Target, a 2'-5' RNA ligase from Streptomycetaceae: MRTIELTCDPAFDRAVRTVWRTLADGGVDSLADNPHPAHRPHLTLAVCGDLGPERLAEAEELLAGALPLEVRLSGLLSFSARSRRRVLAWGVVPGPALIDLHRELWRLLAAEPDPNPLYLPGRWMPHLGLTRRVEPDGLTLAHRLLGRHPDLTGVFDGARSFDSNTQSTRDFFI

Starting minibinder: GYTVKVKKYPEGDYILYIITIIDDDSDDETIIYFYDDKNDKPPELDSYFAVYNKEIREKIRKLLQ

In silico complex, binder last:
Amino acid sequence: MRTIELTCDPAFDRAVRTVWRTLADGGVDSLADNPHPAHRPHLTLAVCGDLGPERLAEAEELLAGALPLEVRLSGLLSFSARSRRRVLAWGVVPGPALIDLHRELWRLLAAEPDPNPLYLPGRWMPHLGLTRRVEPDGLTLAHRLLGRHPDLTGVFDGARSFDSNTQSTRDFFI
Amino acid sequence: GYTVKVKKYPEGDYILYIITIIDDDSDDETIIYFYDDKNDKPPELDSYFAVYNKEIREKIRKLLQ
């Protein structure tokens, strides 16, 4: 699978990693300890089976024109995963600029193979990941550790494509 | 389509909202958790949610009224 992702400015990145660390220190399998060297907080805009080099170049140009982008994080989302596990994430409020960027990106990607339907306009629930796949007890613990989770304003100042088969990234010039 | 449920829990000066969204075709479940101040008005969807799907937002809006 190949993705197109927004990446956080330094302050936003640190704020998300602080939440990851809080969860990990409390015993939740958070994203804090992912060993991949390119691992960082990100917002996934699109997932396809593959992304051709022409479409990647067009996406890069679109994203260069749309970034930096200020967003607000608000609320927590829990998604179904395998074996009754769940993933917890921080919700991203879909303001007009983000909605417009997402729609325009998918116009560029309309012919790409095997789009993940959860990322298409109309189904996408924008979020930043907080945990790996956790059991119900881990999810309960995560909610206790986070408590009344305050809103956060952050800036996306970068973008990249990630290939899950090769575990490689292509950083876009913004 | 989607099945949507809303639960409210008073917690001090806040209300915890728990919104369950079930995709009727896949049975995939998404749960949204957020806090809003206790006041006379329902939460504004445009201010709080990582959801812009029209069917889901309208169902949430009706349940919050």

The site centred on the target's strand from Ser74 to Ser80, which paired with the binder's third strand. Beside it lay a largely nonpolar patch (Leu77, Gly91 to Pro94, Ile99), the loop from Gly122 to Pro126, and a flank bearing His143, Arg148 and His149. Below, residues numbered above 65 are the target's and the rest are the binder's.

All structures and binding outcomes were computed, not measured. Each trial was compared with the best design up to that point, called the reference.

## Trial 1

Ala50Ile enlarged a first-helix residue that rested on the target's Leu77, Gly91 and Pro126. Predicted binding was about unchanged, and the reference stayed. Isoleucine lay against Pro94, Met125 and Pro126, apparently trading one set of nonpolar contacts for another.

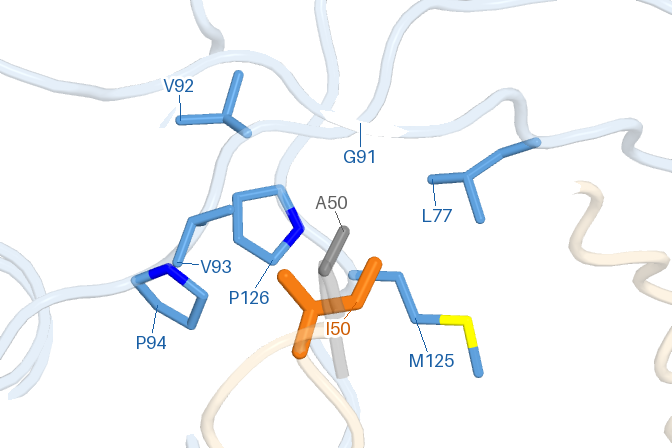
Ala50Ile near Leu77, Pro94, Met125 and Pro126, with the old side chain gray, the new one orange and target residues blue. Throughout, dashed lines are the polar contacts of just the one model drawn; the text follows the consensus of the predictions, so the two can differ.

## Trial 2

Pro43Lys changed a loop residue with no lasting target contact, while Ala50Val revisited the alanine on Leu77, Gly91 and Pro126. Modelled binding improved, and both replacements were carried forward. Lysine formed a salt bridge with Asp151, and valine sat on Leu77, Gly91 and Val92. Either the charge pair or fuller nonpolar packing could have been responsible.

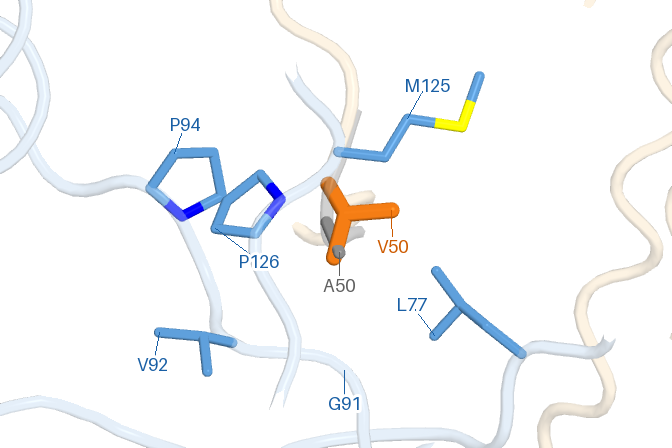
Ala50Val with the target's Leu77, Gly91, Val92 and Pro126.

## Trial 3

Ser47Gln altered a helix residue grazing Val93. Tyr52Met removed a loop ring that contacted Pro94, Ile99, Pro121 and Trp124 and hydrogen-bonded to His102. The variant was predicted to engage the target about as well as the reference and was not kept. Both new side chains made only glancing contacts, suggesting that the tyrosine was dispensable.

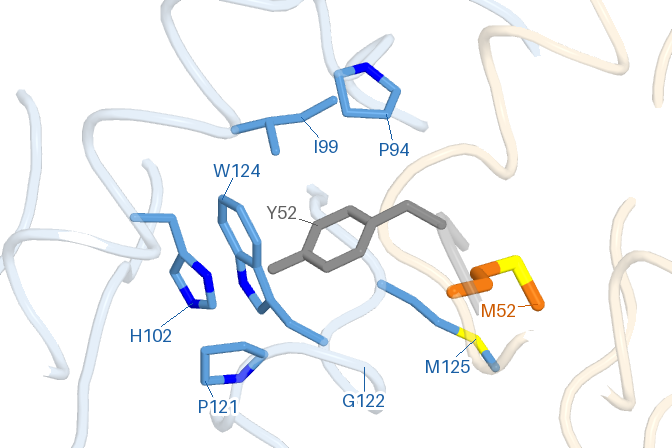
Tyr52Met with the target's Pro94, Ile99, His102 and Trp124.

## Trial 4

Asp28Asn neutralized a third-strand residue lying against Ala81. It left an equivalent binder in the prediction, so the reference stood. Asparagine just brushed Ser80, and the charge seemed unimportant here.

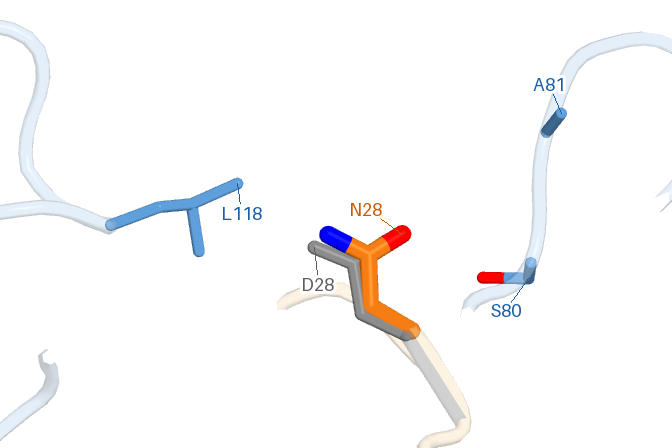
Asp28Asn with the target's Ser80, Ala81 and Leu118.

## Trial 5

Tyr14Glu replaced a second-strand ring resting on Arg148, and Thr30Ile a third-strand residue on Phe79 and Met125. Computed binding was impaired, and the pair was dropped. Glutamate made a salt bridge with Arg148 and isoleucine kept threonine's partners, though the binder's Val51 lost Met125. These contacts did not clearly explain the decline.

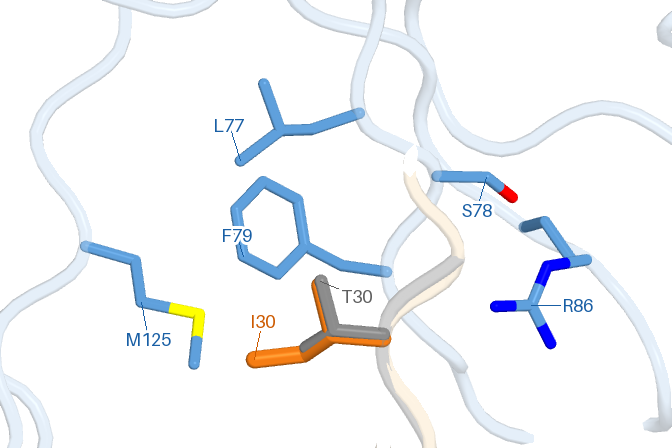
Thr30Ile with the target's Phe79 and Met125.

## Trial 6

Tyr48Phe removed the hydroxyl from a helix residue skimming Val93 and Pro94. The target was engaged about equally well in the model, and the reference was retained. Phenylalanine settled along Gly91 to Pro94, while the binder's Val51 exchanged Met125 for Ile99. The wider nonpolar contact brought no evident benefit.

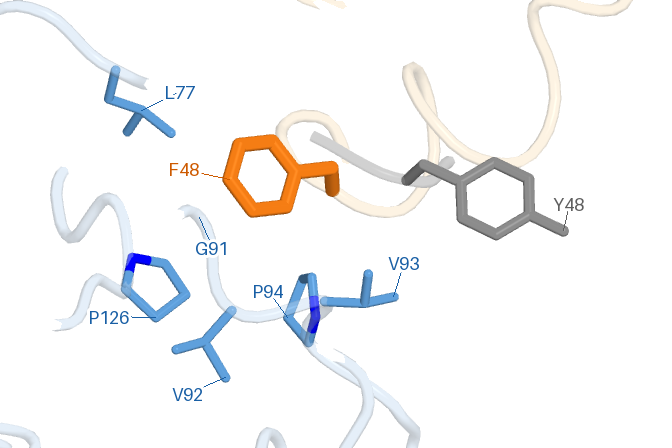
Tyr48Phe near Gly91 to Pro94, with the old binder laid onto the new pose.

## Trial 7

Phe34Tyr added a hydroxyl to a third-strand ring lying on Ser74. Predicted to bind much like the reference, the variant was set aside. Tyrosine only grazed Ser74 and Gly75, and its hydroxyl apparently found no target partner.

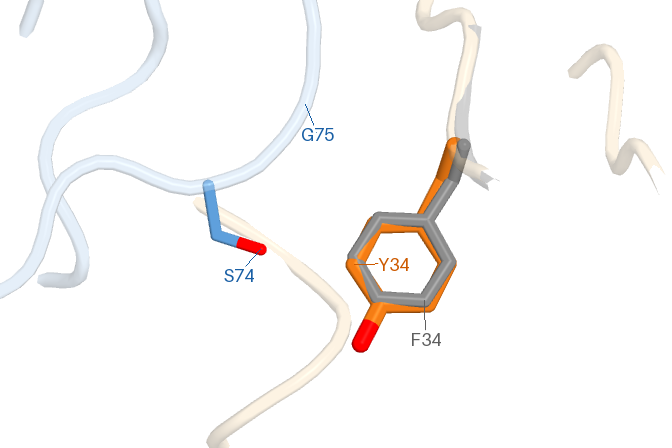
Phe34Tyr with the target's Ser74 and Gly75.

## Trial 8

Tyr33Phe altered a third-strand residue that paired with Leu76 through the backbone and leaned on Leu76 and His143. Asn53Ala removed a loop side chain at a position hydrogen-bonded to Gly122's backbone. Modelled binding was severely impaired, and neither was kept. No reliable complex emerged, so the loss of either polar group could have been to blame.

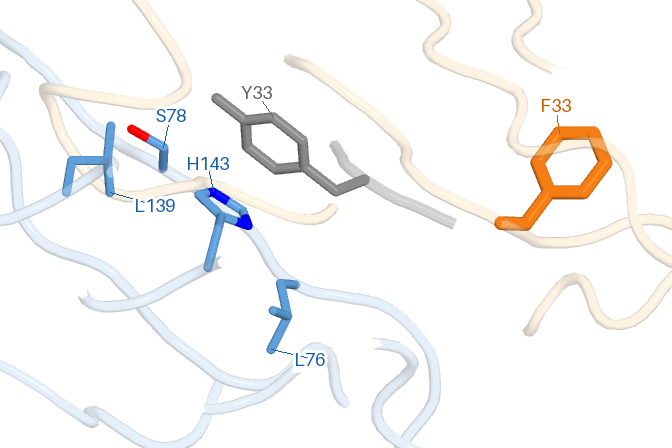
Tyr33Phe near Leu76, Ser78 and His143, with the variant laid onto the earlier design's pose.

## Trial 9

Asp25Lys reversed a loop charge that had no stable target contact, and Phe34Trp enlarged the ring on Ser74. Predicted engagement matched the reference, which stayed. Lysine found no steady partner and tryptophan merely brushed Ser74 and Gly75, suggesting there was no pocket for a larger ring to fill.

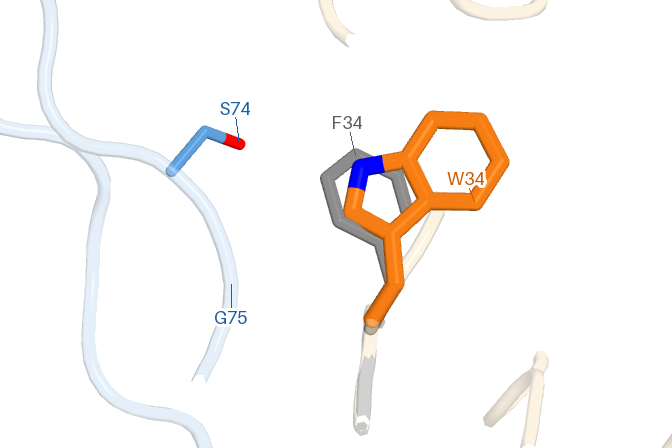
Phe34Trp with the target's Ser74 and Gly75.

## Trial 10

Asn53Ser shortened the loop residue bonded to Gly122's backbone. It was predicted to leave binding about the same and was not adopted. Serine nestled against Gly122 with a backbone-to-backbone hydrogen bond, so asparagine's amide appeared unnecessary.

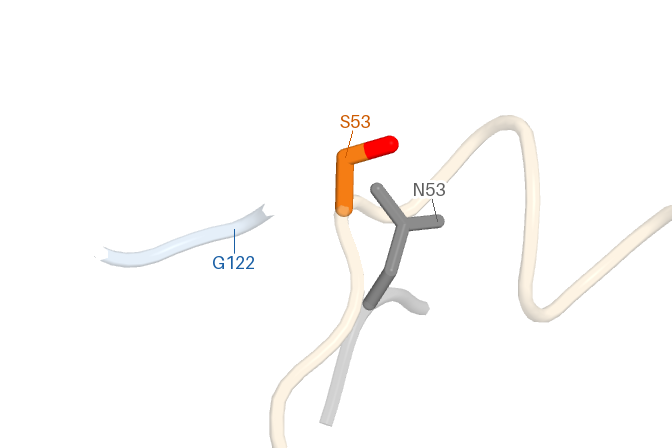
Asn53Ser with the target's Gly122.

## Trial 11

Tyr33Met put a flexible chain in place of the ring on Leu76 and His143. Computed binding fell sharply, and the replacement was rejected. Again the model found no dependable pose. Methionine could in principle make the same backbone bond, so tyrosine's side chain probably mattered, though ring and hydroxyl were not tested separately.

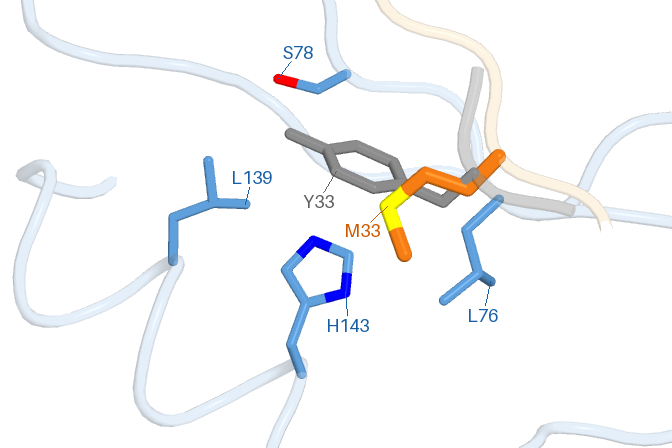
Tyr33Met near Leu76, Ser78 and His143, with the variant laid onto the earlier design's pose.

## Trial 12

Ser47Gly and Phe49Asn changed first-helix residues that lightly touched Val93 and Pro94, respectively. The variant was expected to engage the target less well and was discarded. Glycine made no lasting contact, and asparagine skimmed Val93 and Pro94. Both residues tend to destabilize helices, which may have mattered more than the contacts.

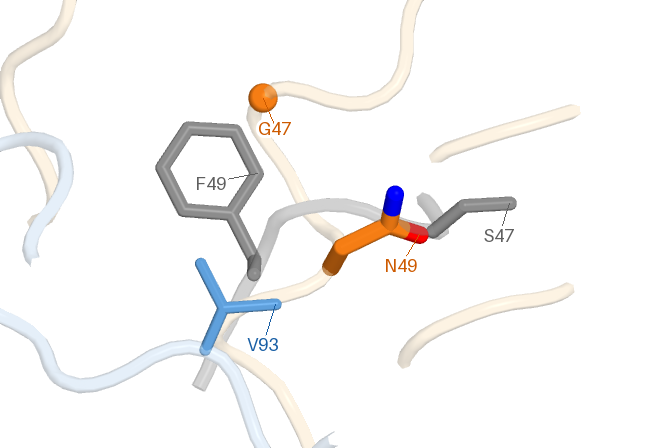
Ser47Gly and Phe49Asn near Val93, with the old binder laid onto the new pose.

## Trial 13

Leu16Tyr changed a second-strand residue without steady target contact, and Tyr52Gln replaced the ring among Pro94, Ile99, His102, Pro121 and Trp124. Together they gave a better predicted binder, which became the reference. Tyr16 just reached His143, and Gln52 hydrogen-bonded to Trp124's backbone. Either could have supplied the gain.

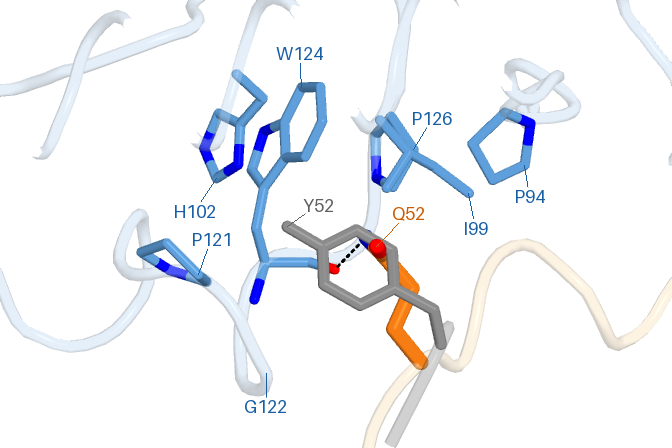
Tyr52Gln with the target's Pro94, Ile99, His102 and Trp124.

## Trial 14

Ile56Thr made a second-helix residue that grazed Met125 smaller and more polar. Modelled binding was greatly impaired, and isoleucine stayed. Threonine held no steady target contact, and the pose shifted. So light a contact hardly explained the loss; isoleucine may have supported the binder's own fold.

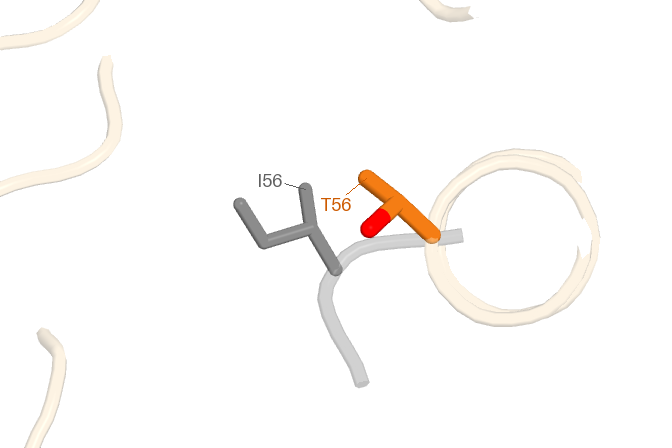
Ile56Thr, with the old binder laid onto the new pose and no target residue close enough to draw.

## Trial 15

Val50Ser put a hydroxyl where valine lay on Leu77 and Gly91. Predicted engagement was worse, so valine remained. Serine moved to Met125 and Pro126 and hydrogen-bonded to the latter's backbone. That bond probably did not repay the lost nonpolar packing.

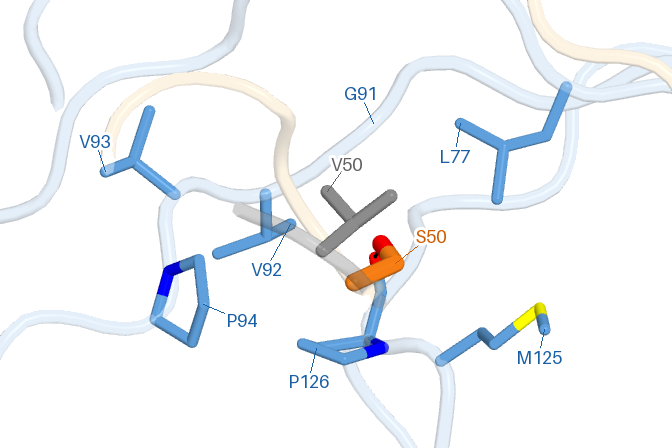
Val50Ser with the target's Leu77, Gly91, Met125 and Pro126.

## Trial 16

Gln52Leu removed the amide at the position bonded to Trp124's backbone. The result was a better predicted binder and the new reference. The pose shifted, with leucine lying on Arg123 and Met125, the binder's Tyr2 reaching Arg123, and its Ile32 meeting Leu77 and Met125. Asp23 lost its salt bridge to Arg123, and Val50 left Leu77 and Gly91. The gain may have come from this overall repacking.

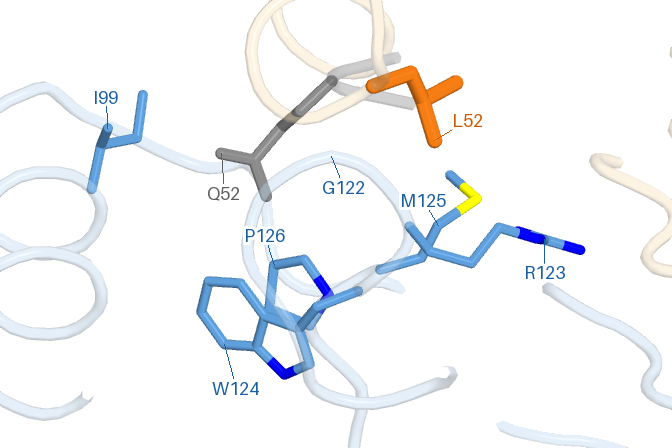
Gln52Leu with the target's Arg123, Trp124 and Met125.

## Trial 17

Glu29Asp shortened a third-strand residue that hydrogen-bonded to Ser80 and Arg86 and formed a salt bridge with Arg86. Computed binding was essentially unaltered, and the reference stood. Aspartate lost the hydrogen bond to Arg86 but kept the Ser80 pairing and the salt bridge, which seemingly sufficed.

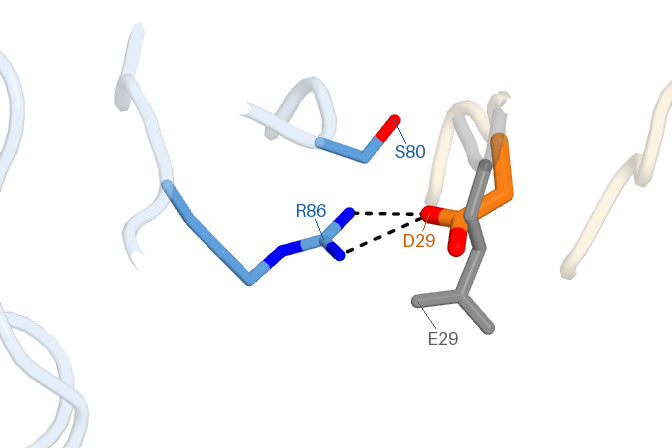
Glu29Asp with the target's Ser80 and Arg86.

## Trial 18

Tyr16His shrank the second-strand ring, which now rested on His149. The target was engaged less well in the model, and tyrosine was kept. Histidine made no steady contact, perhaps for lack of reach, and the binder's Glu44 lost Val93.

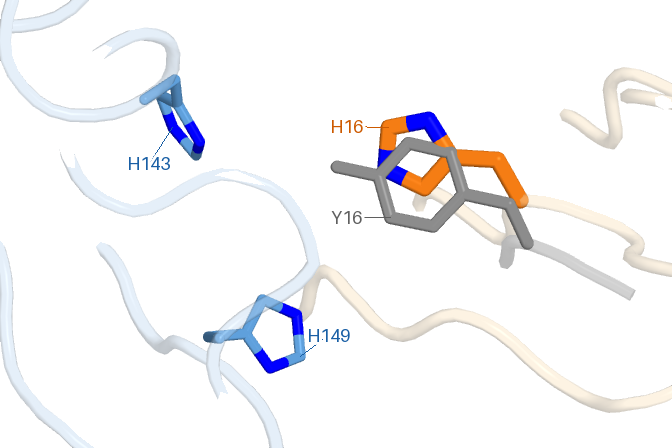
Tyr16His with the target's His143 and His149.

## Trial 19

Asn53His placed a ring at the loop position that sat against Gly122 and paired with its backbone. It gave a far poorer predicted binder and was dropped. The backbone bond survived, but the close packing did not. Elsewhere, the binder's Tyr2 and Tyr35 lost their contacts and Glu44 neared the like-charged Asp151, although Asp23 regained Arg123. Since serine had been tolerated earlier, histidine may have been too bulky.

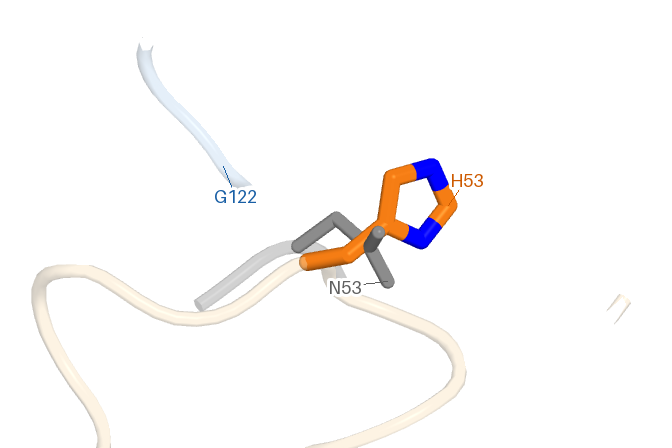
Asn53His with the target's Gly122.

## Final design

The best design came from trial 16 and carried Leu16Tyr, Pro43Lys, Ala50Val and Tyr52Leu. Its interface was confidently modelled, and its predicted binding far exceeded that of the start.

Final sequence: GYTVKVKKYPEGDYIYYIITIIDDDSDDETIIYFYDDKNDKPKELDSYFVVLNKEIREKIRKLLQ

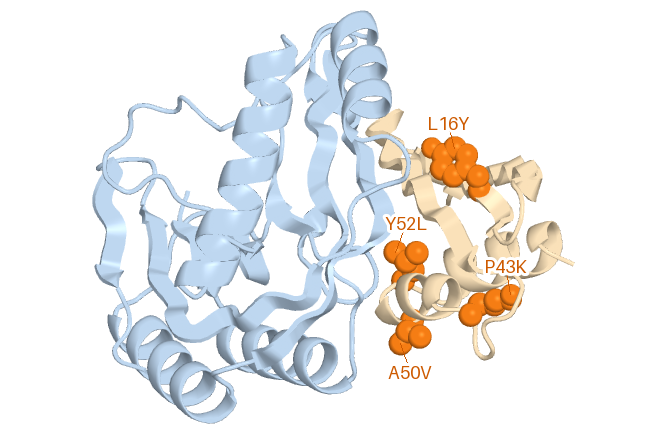
The final complex, with the target pale blue, the binder pale orange and side chains that differ from the start as orange spheres.

## What the target wanted

The predictions favored a binder strand paired with the target's Leu76, Ser78 and Ser80 through positions 33, 31 and 29, with tyrosine at 33 and either acidic residue at 29 facing Arg86. On the flank, they preferred tyrosine to histidine at 16, beside His149.

They also favored nonpolar side chains at 50 and 52, with valine ending up on Ile99 and leucine on Arg123 and Met125. Position 53 suited a compact residue against Gly122, asparagine or serine, and position 56 did best as isoleucine. Lys43 arrived only alongside Val50, and its salt bridge was absent from the final interface, so its value remained uncertain.

Positions 25, 28, 34 and 48 tolerated the replacements tried. The predictions argued against removing Tyr33, putting small polar residues at 50 or 56, adding bulk at 53, and combining Gly47 with Asn49 or Glu14 with Ile30. A new salt bridge or hydrogen bond did not by itself ensure better predicted binding.